# Fitting a minibinder to a plasmid stabilization protein

The surface covered by the binder consists of an exposed strand, the loops around it and an arginine-bearing helix. It belongs to a plasmid stabilization protein from Novosphingobium. The 88-residue starting minibinder pairs its first strand with that exposed strand, with its second helix and an acidic loop alongside.

Target: MTFRIERADAARDDLLQIWETIAVEDEATADRQVQRIAEAMTVLADHPRIGPSRDDLRLGLRAFLRTPYLIFYDVDDDSRVVRIVRVIDARRDLEAEFGS

Starting binder: METLEELFEEMVEELKGADEEEAEKIANKYWDKFVKLVLEQYGDDDDDDDGDLYLYGELEPDEENGGFIFDLYLYSDDKTIKLSAYIR

Modelled complex:
Amino acid sequence: MTFRIERADAARDDLLQIWETIAVEDEATADRQVQRIAEAMTVLADHPRIGPSRDDLRLGLRAFLRTPYLIFYDVDDDSRVVRIVRVIDARRDLEAEFGS
Amino acid sequence: METLEELFEEMVEELKGADEEEAEKIANKYWDKFVKLVLEQYGDDDDDDDGDLYLYGELEPDEENGGFIFDLYLYSDDKTIKLSAYIR
């Protein structure tokens, strides 16, 4: 059985911010990027542990890279849910993003 | 310019002798380095329409033989690099 994928409010806000930043120049490009990020998340339904643990940032956190974004998530085996926590441009200071 | 393979080998050397807690901390440190390297050498800017580029990684205990197994994958539609090491 596959895992169900959910998005936290913060991840939805991250995606909106990514869309807004790109859309200043081109709305069609912004739509494609957000769609491709969403498509990248679907691998987690069958492979929830494909990304390394990031307990150093937050207990239970995992991440993988789809350039240039890191997709942060956690896994609840009991409910079979993967929850997307954040989507962050990997060129940014991650300590600042999780320290606040 | 350092390659992904060279950086992976550095991590493997540092992982030798590490316990599980140390290994995870080392792997996390190197994951940050792998991400930066991939962005610098393989990543382009804002308009990447085709060939999504992914980096995955996993550190697992090798319960059968002891130690750890680390797998690192960099791939897209037409490129795959897999680096694996057994660390004892």

All structures and binding effects here are model predictions, and experiments might show something different. Mutations are always in the binder, and each variant is built on and compared with the current lead, the best design so far.

## The paired strand

Binder Leu53, in the first strand, rests against target Thr67 and hydrogen-bonds to it through the backbone. Is the p.Leu53Pro variant predicted to be the better binder?

Prediction: No, it is worse, and the starting design stays. Proline still touches Thr67 and keeps the backbone pairing, but another hydrogen bond to that residue disappears, and binder Trp31 leaves target Arg54. Proline lacks a backbone NH and often fits strands poorly, which may contribute in this setting.

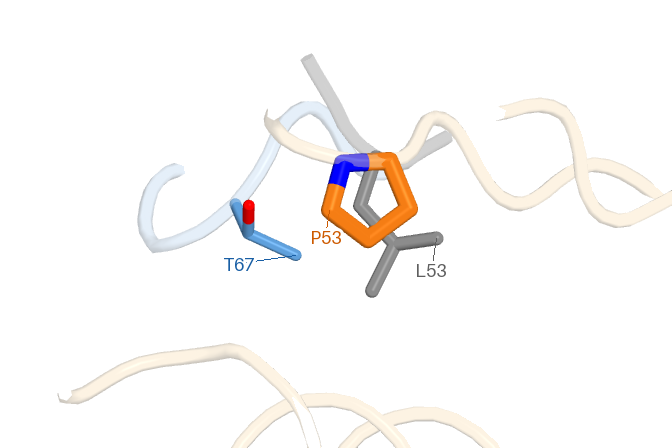
The p.Leu53Pro mutation beside target Thr67, with the old side chain gray, the new one orange and target residues blue. Dashes in these pictures mark polar contacts in a single prediction; some don't hold up in repeat predictions, and the text doesn't count them.

Further along the strand, binder Tyr56 lies against target Ile50 and Phe64. How would p.Tyr56Phe change the modelled interaction?

Prediction: It would strengthen it, and this variant becomes the current lead. Phenylalanine keeps those contacts and also reaches target Val43. The only chemical change is the loss of a hydroxyl, so this nonpolar patch probably prefers a ring with no polar group to bury.

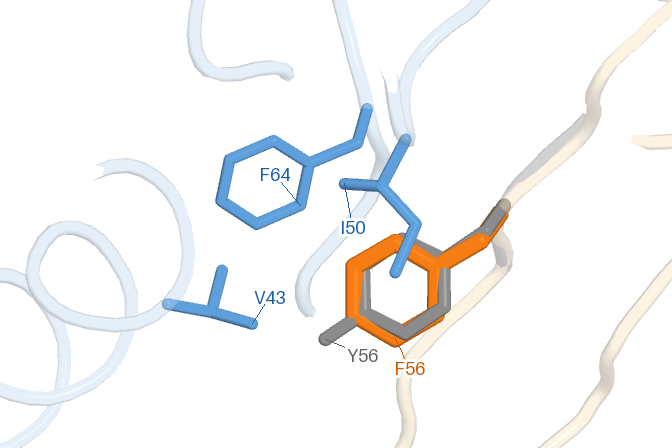
The p.Tyr56Phe mutation with target Val43, Ile50 and Phe64.

## The second helix and the loop after it

Binder Asn28, in the second helix, touches target Asp56, while binder Gly43, in the following loop, has no lasting contact. Is the binder expected to be worse than the current lead after p.Asn28Pro and p.Gly43Phe?

Prediction: No, it binds better, and both mutations are carried forward. Pro28 stays against Asp56, and Phe43 settles on target Thr67 and Pro68. Binder Asp45 gains a salt bridge to target Arg91, and binder Glu58 meets target Ile50. Meanwhile, binder Trp31 leaves target Arg54 and Phe64, and binder Asp52 loses its bridge to target Arg36. A ring covering extra surface is a plausible benefit, but neither mutation is tested alone.

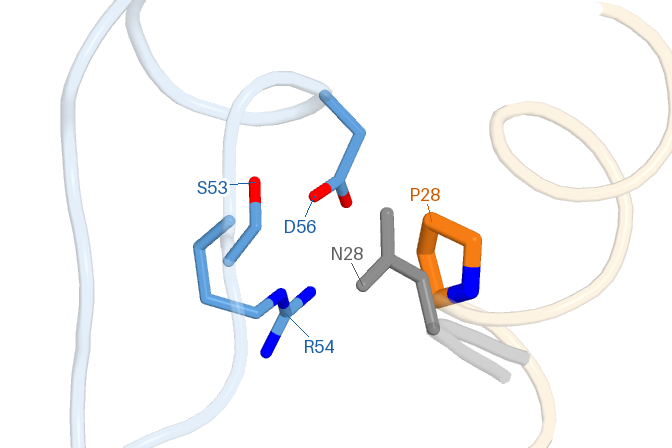
The p.Asn28Pro mutation with target Ser53, Arg54 and Asp56.

## Side chains along the strand

Binder Tyr54 extends from the first strand to target Ala40, Phe64 and Arg66. Going by predicted binding, would I regret ordering p.Tyr54Leu?

Prediction: Not really; binding is about the same, and the current lead stays. Leucine misses Ala40 but still touches Phe64 and Arg66, and binder Asp52 regains its bridge to target Arg36. An aromatic ring seems optional here.

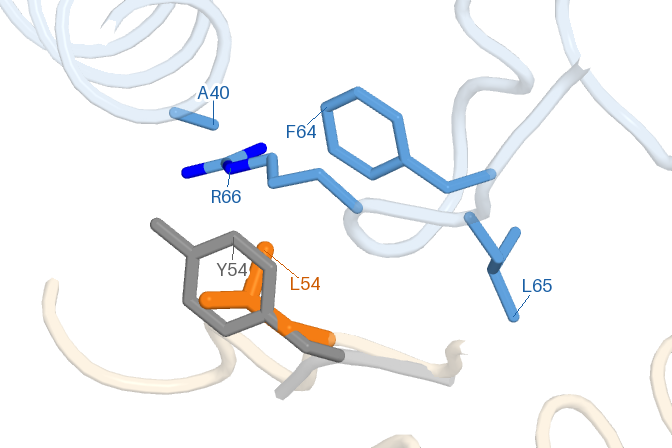
The p.Tyr54Leu mutation with target Ala40, Phe64, Leu65 and Arg66.

Binder Asp48, in the acidic loop, only grazes target Arg32 and Arg36. In the strand, binder Leu53 and Leu55 pair with and lie against target Thr67 and Leu65, respectively. Are p.Asp48Ser, p.Leu53Val and p.Leu55Tyr together a predicted improvement or a regression?

Prediction: A regression, so none is kept. Val53 and Tyr55 preserve the local contacts, and Ser48 makes a backbone hydrogen bond to Arg36. Binder Trp31, Val35 and Asp52 also gain contacts. However, binder Phe56 leaves target Val43, and the backbone bond between binder Gly57 and target Ile50 is lost. Tyrosine may fit poorly against Leu65 and displace the strand's far end, though the blame could be shared.

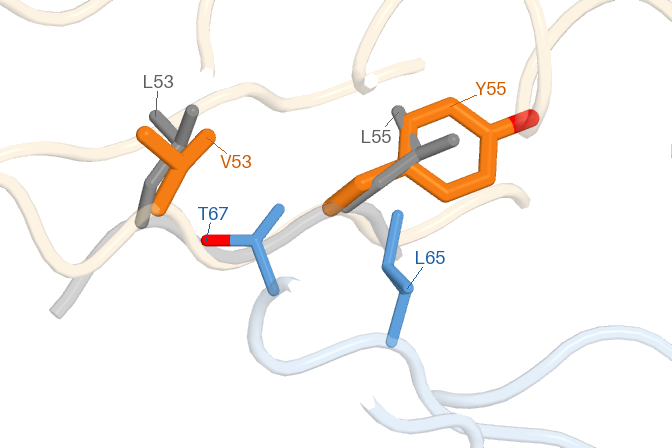
The p.Leu53Val and p.Leu55Tyr mutations with target Leu65 and Thr67.

Binder Leu53 still holds target Thr67, whereas binder Thr80, in the third strand, has no stable target contact. Is the variant with p.Leu53Pro and p.Thr80Asn predicted to be the better binder?

Prediction: No, it is comparable, and the current lead stays. This time Pro53 retains the modelled hydrogen bonding and packing with Thr67. Asn80 finds no partner, and binder Asp50 gains a salt bridge to target Arg36. The earlier cost of proline may depend on the surrounding sequence.

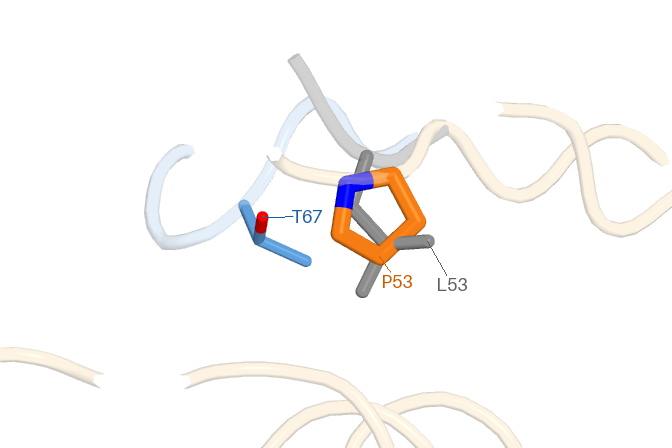
The p.Leu53Pro mutation next to target Thr67.

Binder Phe56 sits among target Val43, Ile50 and Phe64. What would the reversion p.Phe56Tyr do to the computed interaction?

Prediction: It would weaken it, so phenylalanine stays. Tyrosine touches the same residues, although binder Glu58 slips off Ile50. Because the Val43 contact survives, reaching that residue is unlikely to explain phenylalanine's advantage. The cost of placing a hydroxyl in nonpolar surroundings fits both directions of the swap.

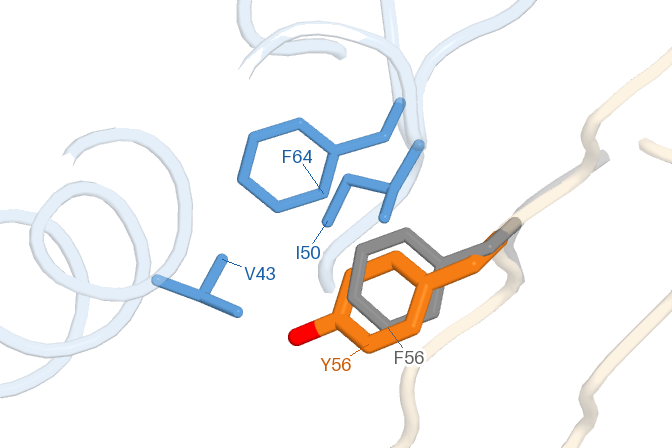
The p.Phe56Tyr mutation with target Val43, Ile50 and Phe64.

## The acidic loop

In this loop, binder Asp48 brushes target Arg32 and Arg36, and binder Asp52 forms a salt bridge with target Arg66. Do p.Asp48Pro and p.Asp52Pro make a worse binder than the current lead in the model?

Prediction: No, it binds about the same, and neither is adopted. Pro48 makes a backbone hydrogen bond to target Gln33, while Pro52 trades the salt bridge for packing against Arg66. Gains and losses may cancel, or both changes may matter little.

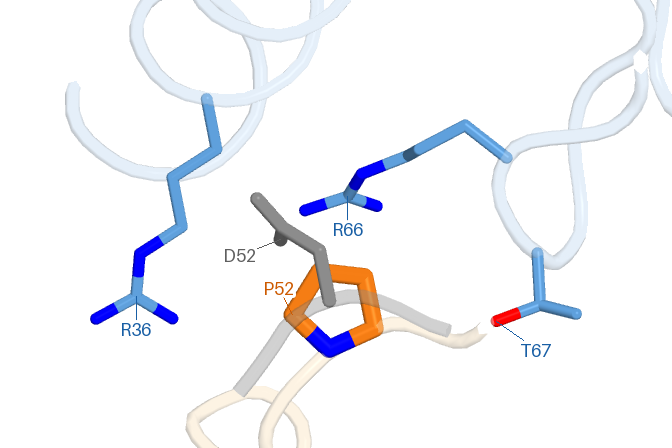
The p.Asp52Pro mutation with target Arg36, Arg66 and Thr67.

Binder Asp48 remains at the fringe of target Arg32 and Arg36. Binder Glu58, in the first strand, touches target Ile50, and binder Ser84, in the third, has no regular contact. Would the predictions make me regret ordering p.Asp48Pro, p.Glu58Asn and p.Ser84Ile together?

Prediction: No, binding improves, and all three enter the current lead. Pro48 again bonds through its backbone to target Gln33, and binder Asp52 now bridges target Arg36 as well as Arg66. Asn58 only skims target Arg49 and Arg62, and Ile84 does not engage the target. Proline may steady the loop, and isoleucine may stabilize the binder's sheet, but their effects cannot be separated.

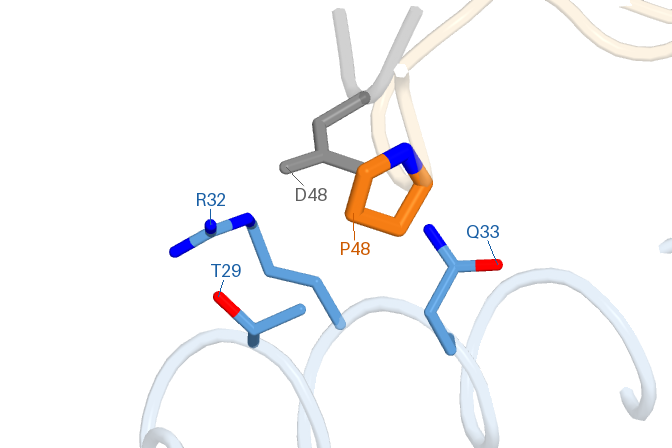
The p.Asp48Pro mutation with target Thr29, Arg32 and Gln33.

## The strand, the loop and outlying positions

Binder Tyr54 touches target Ala40, Phe64 and Arg66. Binder Asp71 and Lys79, in the second and third strands, have no persistent contacts. In computed binding, do p.Tyr54Leu, p.Asp71Ser and p.Lys79Ile add up to an improvement or a regression?

Prediction: Neither; the variant is on par and is set aside. Leu54 touches only Arg66, while binder Asp52 nestles against target Arg36 and Arg66. Ser71 and Ile79 stay uninvolved. Tyrosine's wider reach again appears dispensable.

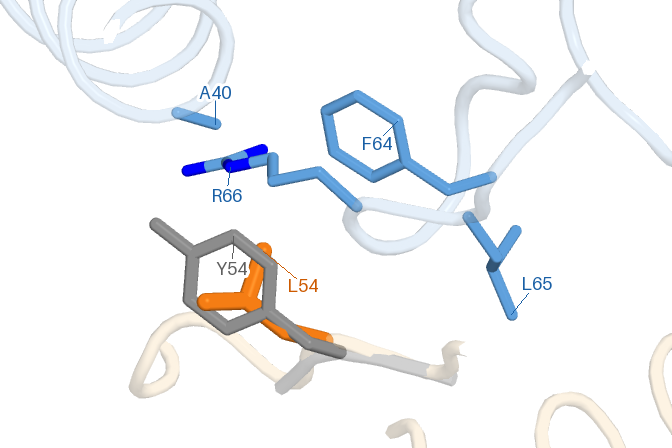
The p.Tyr54Leu mutation near target Ala40, Phe64, Leu65 and Arg66.

Binder Glu9, in the first helix, makes no lasting contact with the target. Is p.Glu9Asn predicted to give the better binder?

Prediction: No, it is comparable, and Glu9 stays. Asparagine makes no contact either, so the lost charge is probably too remote to matter.

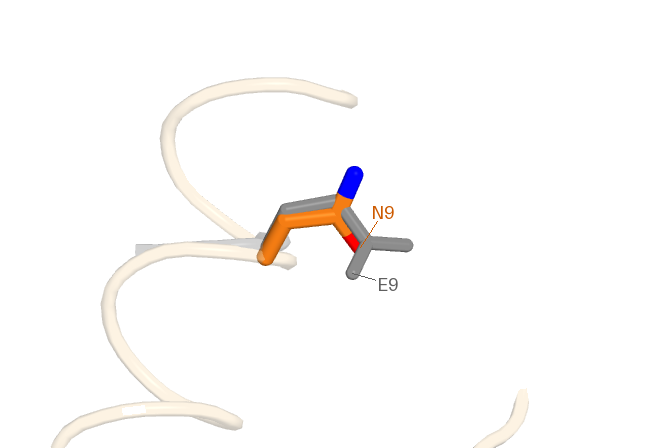
The p.Glu9Asn mutation, with no target residue close enough to draw.

Binder Glu22, in the second helix, has no regular target partner, while binder Asp52 bridges target Arg36 and Arg66. How would p.Glu22Gln with p.Asp52Pro change the modelled interaction?

Prediction: It likely wouldn't, and the current lead stands. Gln22 remains unengaged, and Pro52 gives up the salt bridges to rest against Arg66. Exposed charge pairs compete with water, which may explain why losing them costs so little.

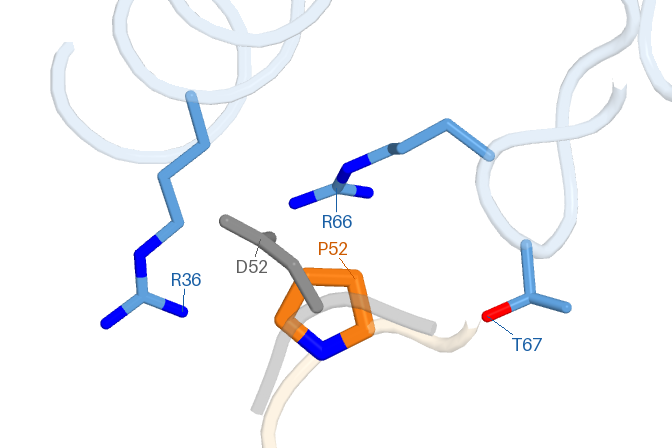
The p.Asp52Pro mutation near target Arg36, Arg66 and Thr67.

Binder Tyr54 spans target Ala40, Phe64 and Arg66, and binder Thr80 has no steady partner. Is the binder expected to be worse after p.Tyr54Leu and p.Thr80Asn?

Prediction: No, it binds about the same, and neither is kept. Leu54 retains only Arg66, and Asn80 adds no contact. Binder Trp31 now touches Phe64, perhaps covering some of what tyrosine leaves.

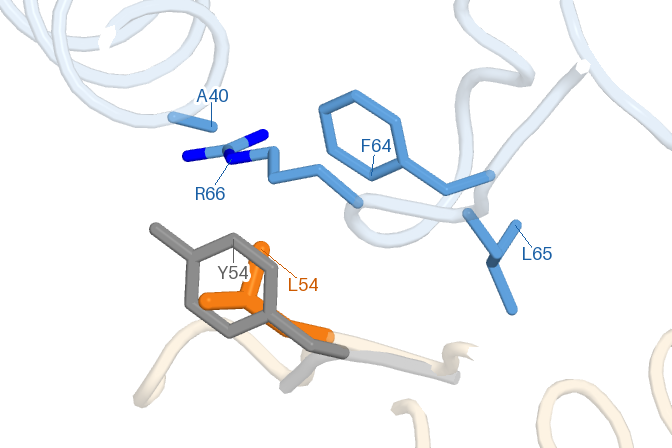
The p.Tyr54Leu mutation alongside target Ala40, Phe64, Leu65 and Arg66.

Binder Asp19, in the loop between the helices, does not engage the target, whereas binder Asp52 pairs with target Arg36 and Arg66. Judging by modelled binding, would I regret ordering p.Asp19Thr with p.Asp52Pro?

Prediction: Not really; binding is essentially unchanged, as is the current lead. Thr19 finds no partner, and Pro52 again leans on Arg66. The negative charge at binder position 52 looks replaceable.

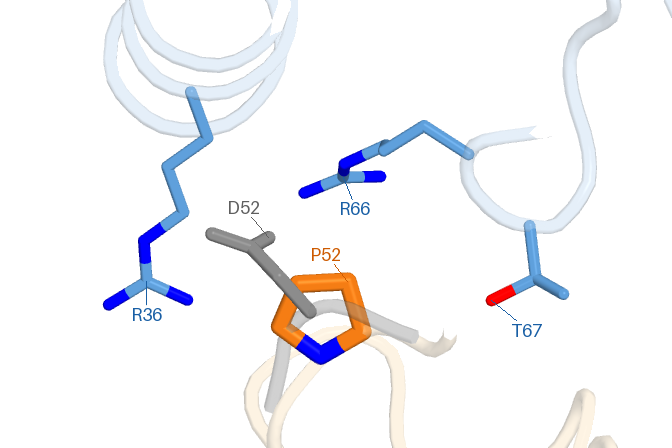
The p.Asp52Pro mutation alongside target Arg36, Arg66 and Thr67.

## Around target Leu65 and Ile50

Binder Val38, in the second helix, and Leu55, in the first strand, both press on target Leu65, and Leu55 also pairs with its backbone. Is the variant with p.Val38Leu and p.Leu55Ala a predicted improvement or a regression?

Prediction: A large regression, and it is discarded. Both new residues still touch Leu65, the backbone pairing there holds, and binder Asp49 gains a bridge to target Arg36. But binder Tyr54 leaves target Phe64, and binder Gly57 loses its backbone bond to target Ile50, as it did in the variant with Tyr55. Alanine may leave a gap that a larger residue on the helix cannot fill, though neither mutation is tested alone.

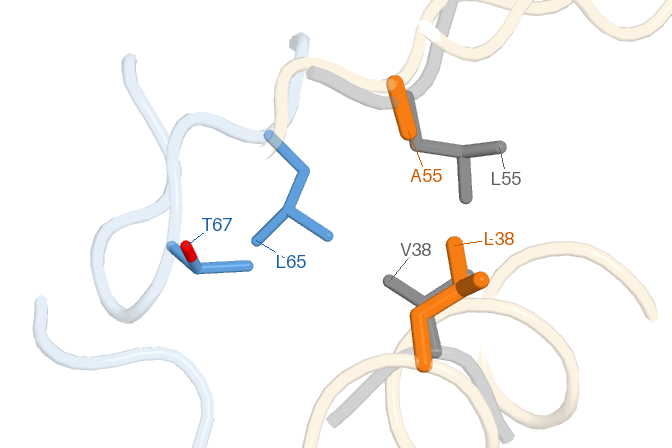
The p.Leu55Ala and p.Val38Leu mutations with target Leu65 and Thr67.

Binder Tyr54 contacts target Ala40, Phe64 and Arg66, while binder Tyr73, in the second strand, has no stable target contact. Are p.Tyr54Leu and p.Tyr73Leu predicted to make the better binder?

Prediction: No, the variant is comparable, and both tyrosines stay. Leu54 keeps only Arg66, and Leu73 does not engage the target. Binder Trp31 reaches Phe64, and binder Asp52 lies against target Arg36 and Arg66, so nearby residues may be compensating.

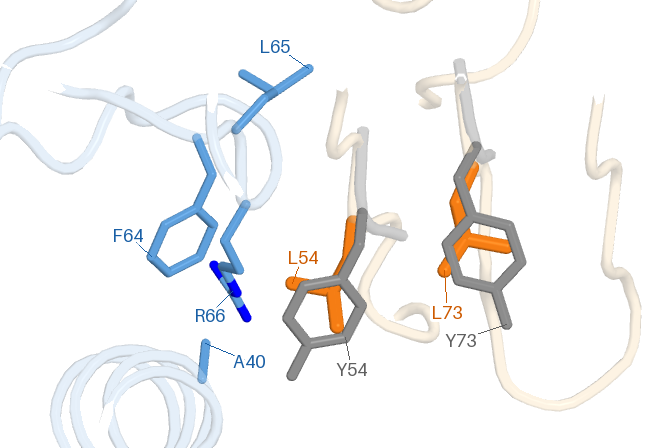
The p.Tyr54Leu and p.Tyr73Leu mutations with target Ala40, Phe64, Leu65 and Arg66.

In the acidic loop, binder Pro48 makes a backbone hydrogen bond to target Gln33. Binder Asp49 forms a salt bridge with target Arg32 and a backbone hydrogen bond to target Arg36. In the strand, binder Gly57 pairs with the backbone of target Ile50. How would p.Pro48Arg, p.Asp49Ser and p.Gly57Leu change the computed interaction?

Prediction: They would weaken it, and none is kept. Arg48 hardly reaches Gln33, and Ser49 has no lasting contact. Leu57 keeps the Ile50 bond and adds packing on target Pro52, while binder Trp31 gains target Phe64, Leu65 and Leu70. Making the loop more positive beside the target's arginines probably outweighs the added packing, though Leu57 could also contribute to the loss.

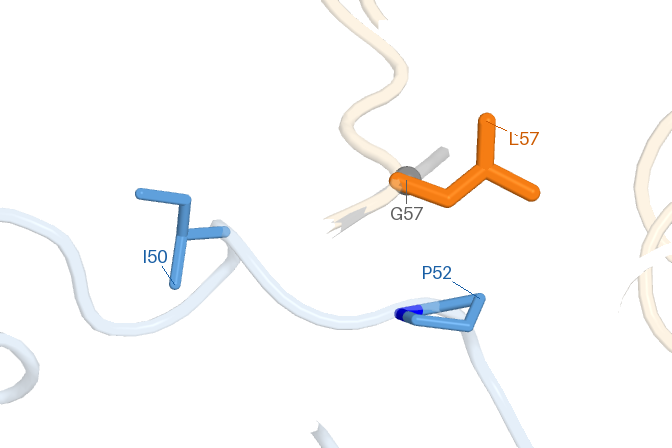
The p.Gly57Leu mutation with target Ile50 and Pro52.

## What this target wants from a binder

The best design carries p.Asn28Pro, p.Gly43Phe, p.Asp48Pro, p.Tyr56Phe, p.Glu58Asn and p.Ser84Ile. It is predicted to bind far better than the starting design, and its interface is modelled with confidence.

Best binder: METLEELFEEMVEELKGADEEEAEKIAPKYWDKFVKLVLEQYFDDDDPDDGDLYLFGNLEPDEENGGFIFDLYLYSDDKTIKLIAYIR

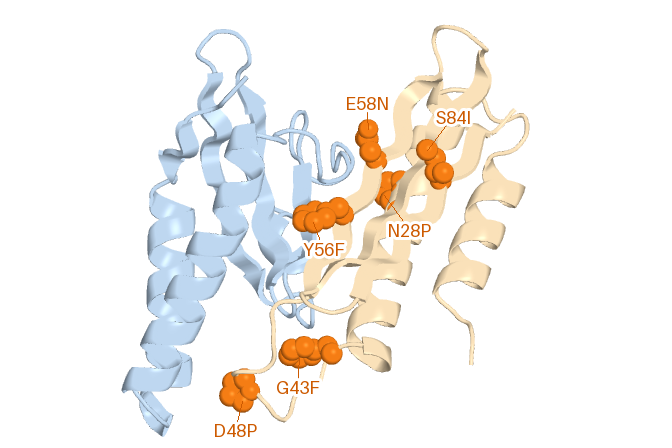
The whole final complex, with the target pale blue, the binder pale orange and side chains that differ from the start shown as orange spheres.

The predictions favor a strand whose backbone pairs with target Thr67, Leu65 and Ile50 through binder positions 53, 55 and 57. The clearest side-chain preference is phenylalanine over tyrosine at binder position 56, facing target Val43, Ile50 and Phe64. Leucine at binder position 55, with Val35 and Val38 alongside, appears to suit target Leu65.

At the edges, the favored design covers target Thr67 and Pro68 with binder Leu39 and Phe43, and target Pro52 with binder Trp31. Binder Asp32, Asp45 and Asp49 meet target Arg54, Arg91 and Arg32, respectively, and Pro48 holds the loop against target Gln33. None of these side chains is tested in isolation. There is more freedom at binder position 54, which accepts tyrosine or leucine, and position 52, which accepts aspartate or proline.

The predictions argue against a hydroxyl on the ring at binder position 56 and give no reason to risk proline at 53. More tentatively, they favor avoiding much smaller or bulkier side chains at binder position 55, and avoiding changes that strip Asp49 from the loop and add positive charge beside the target's arginines.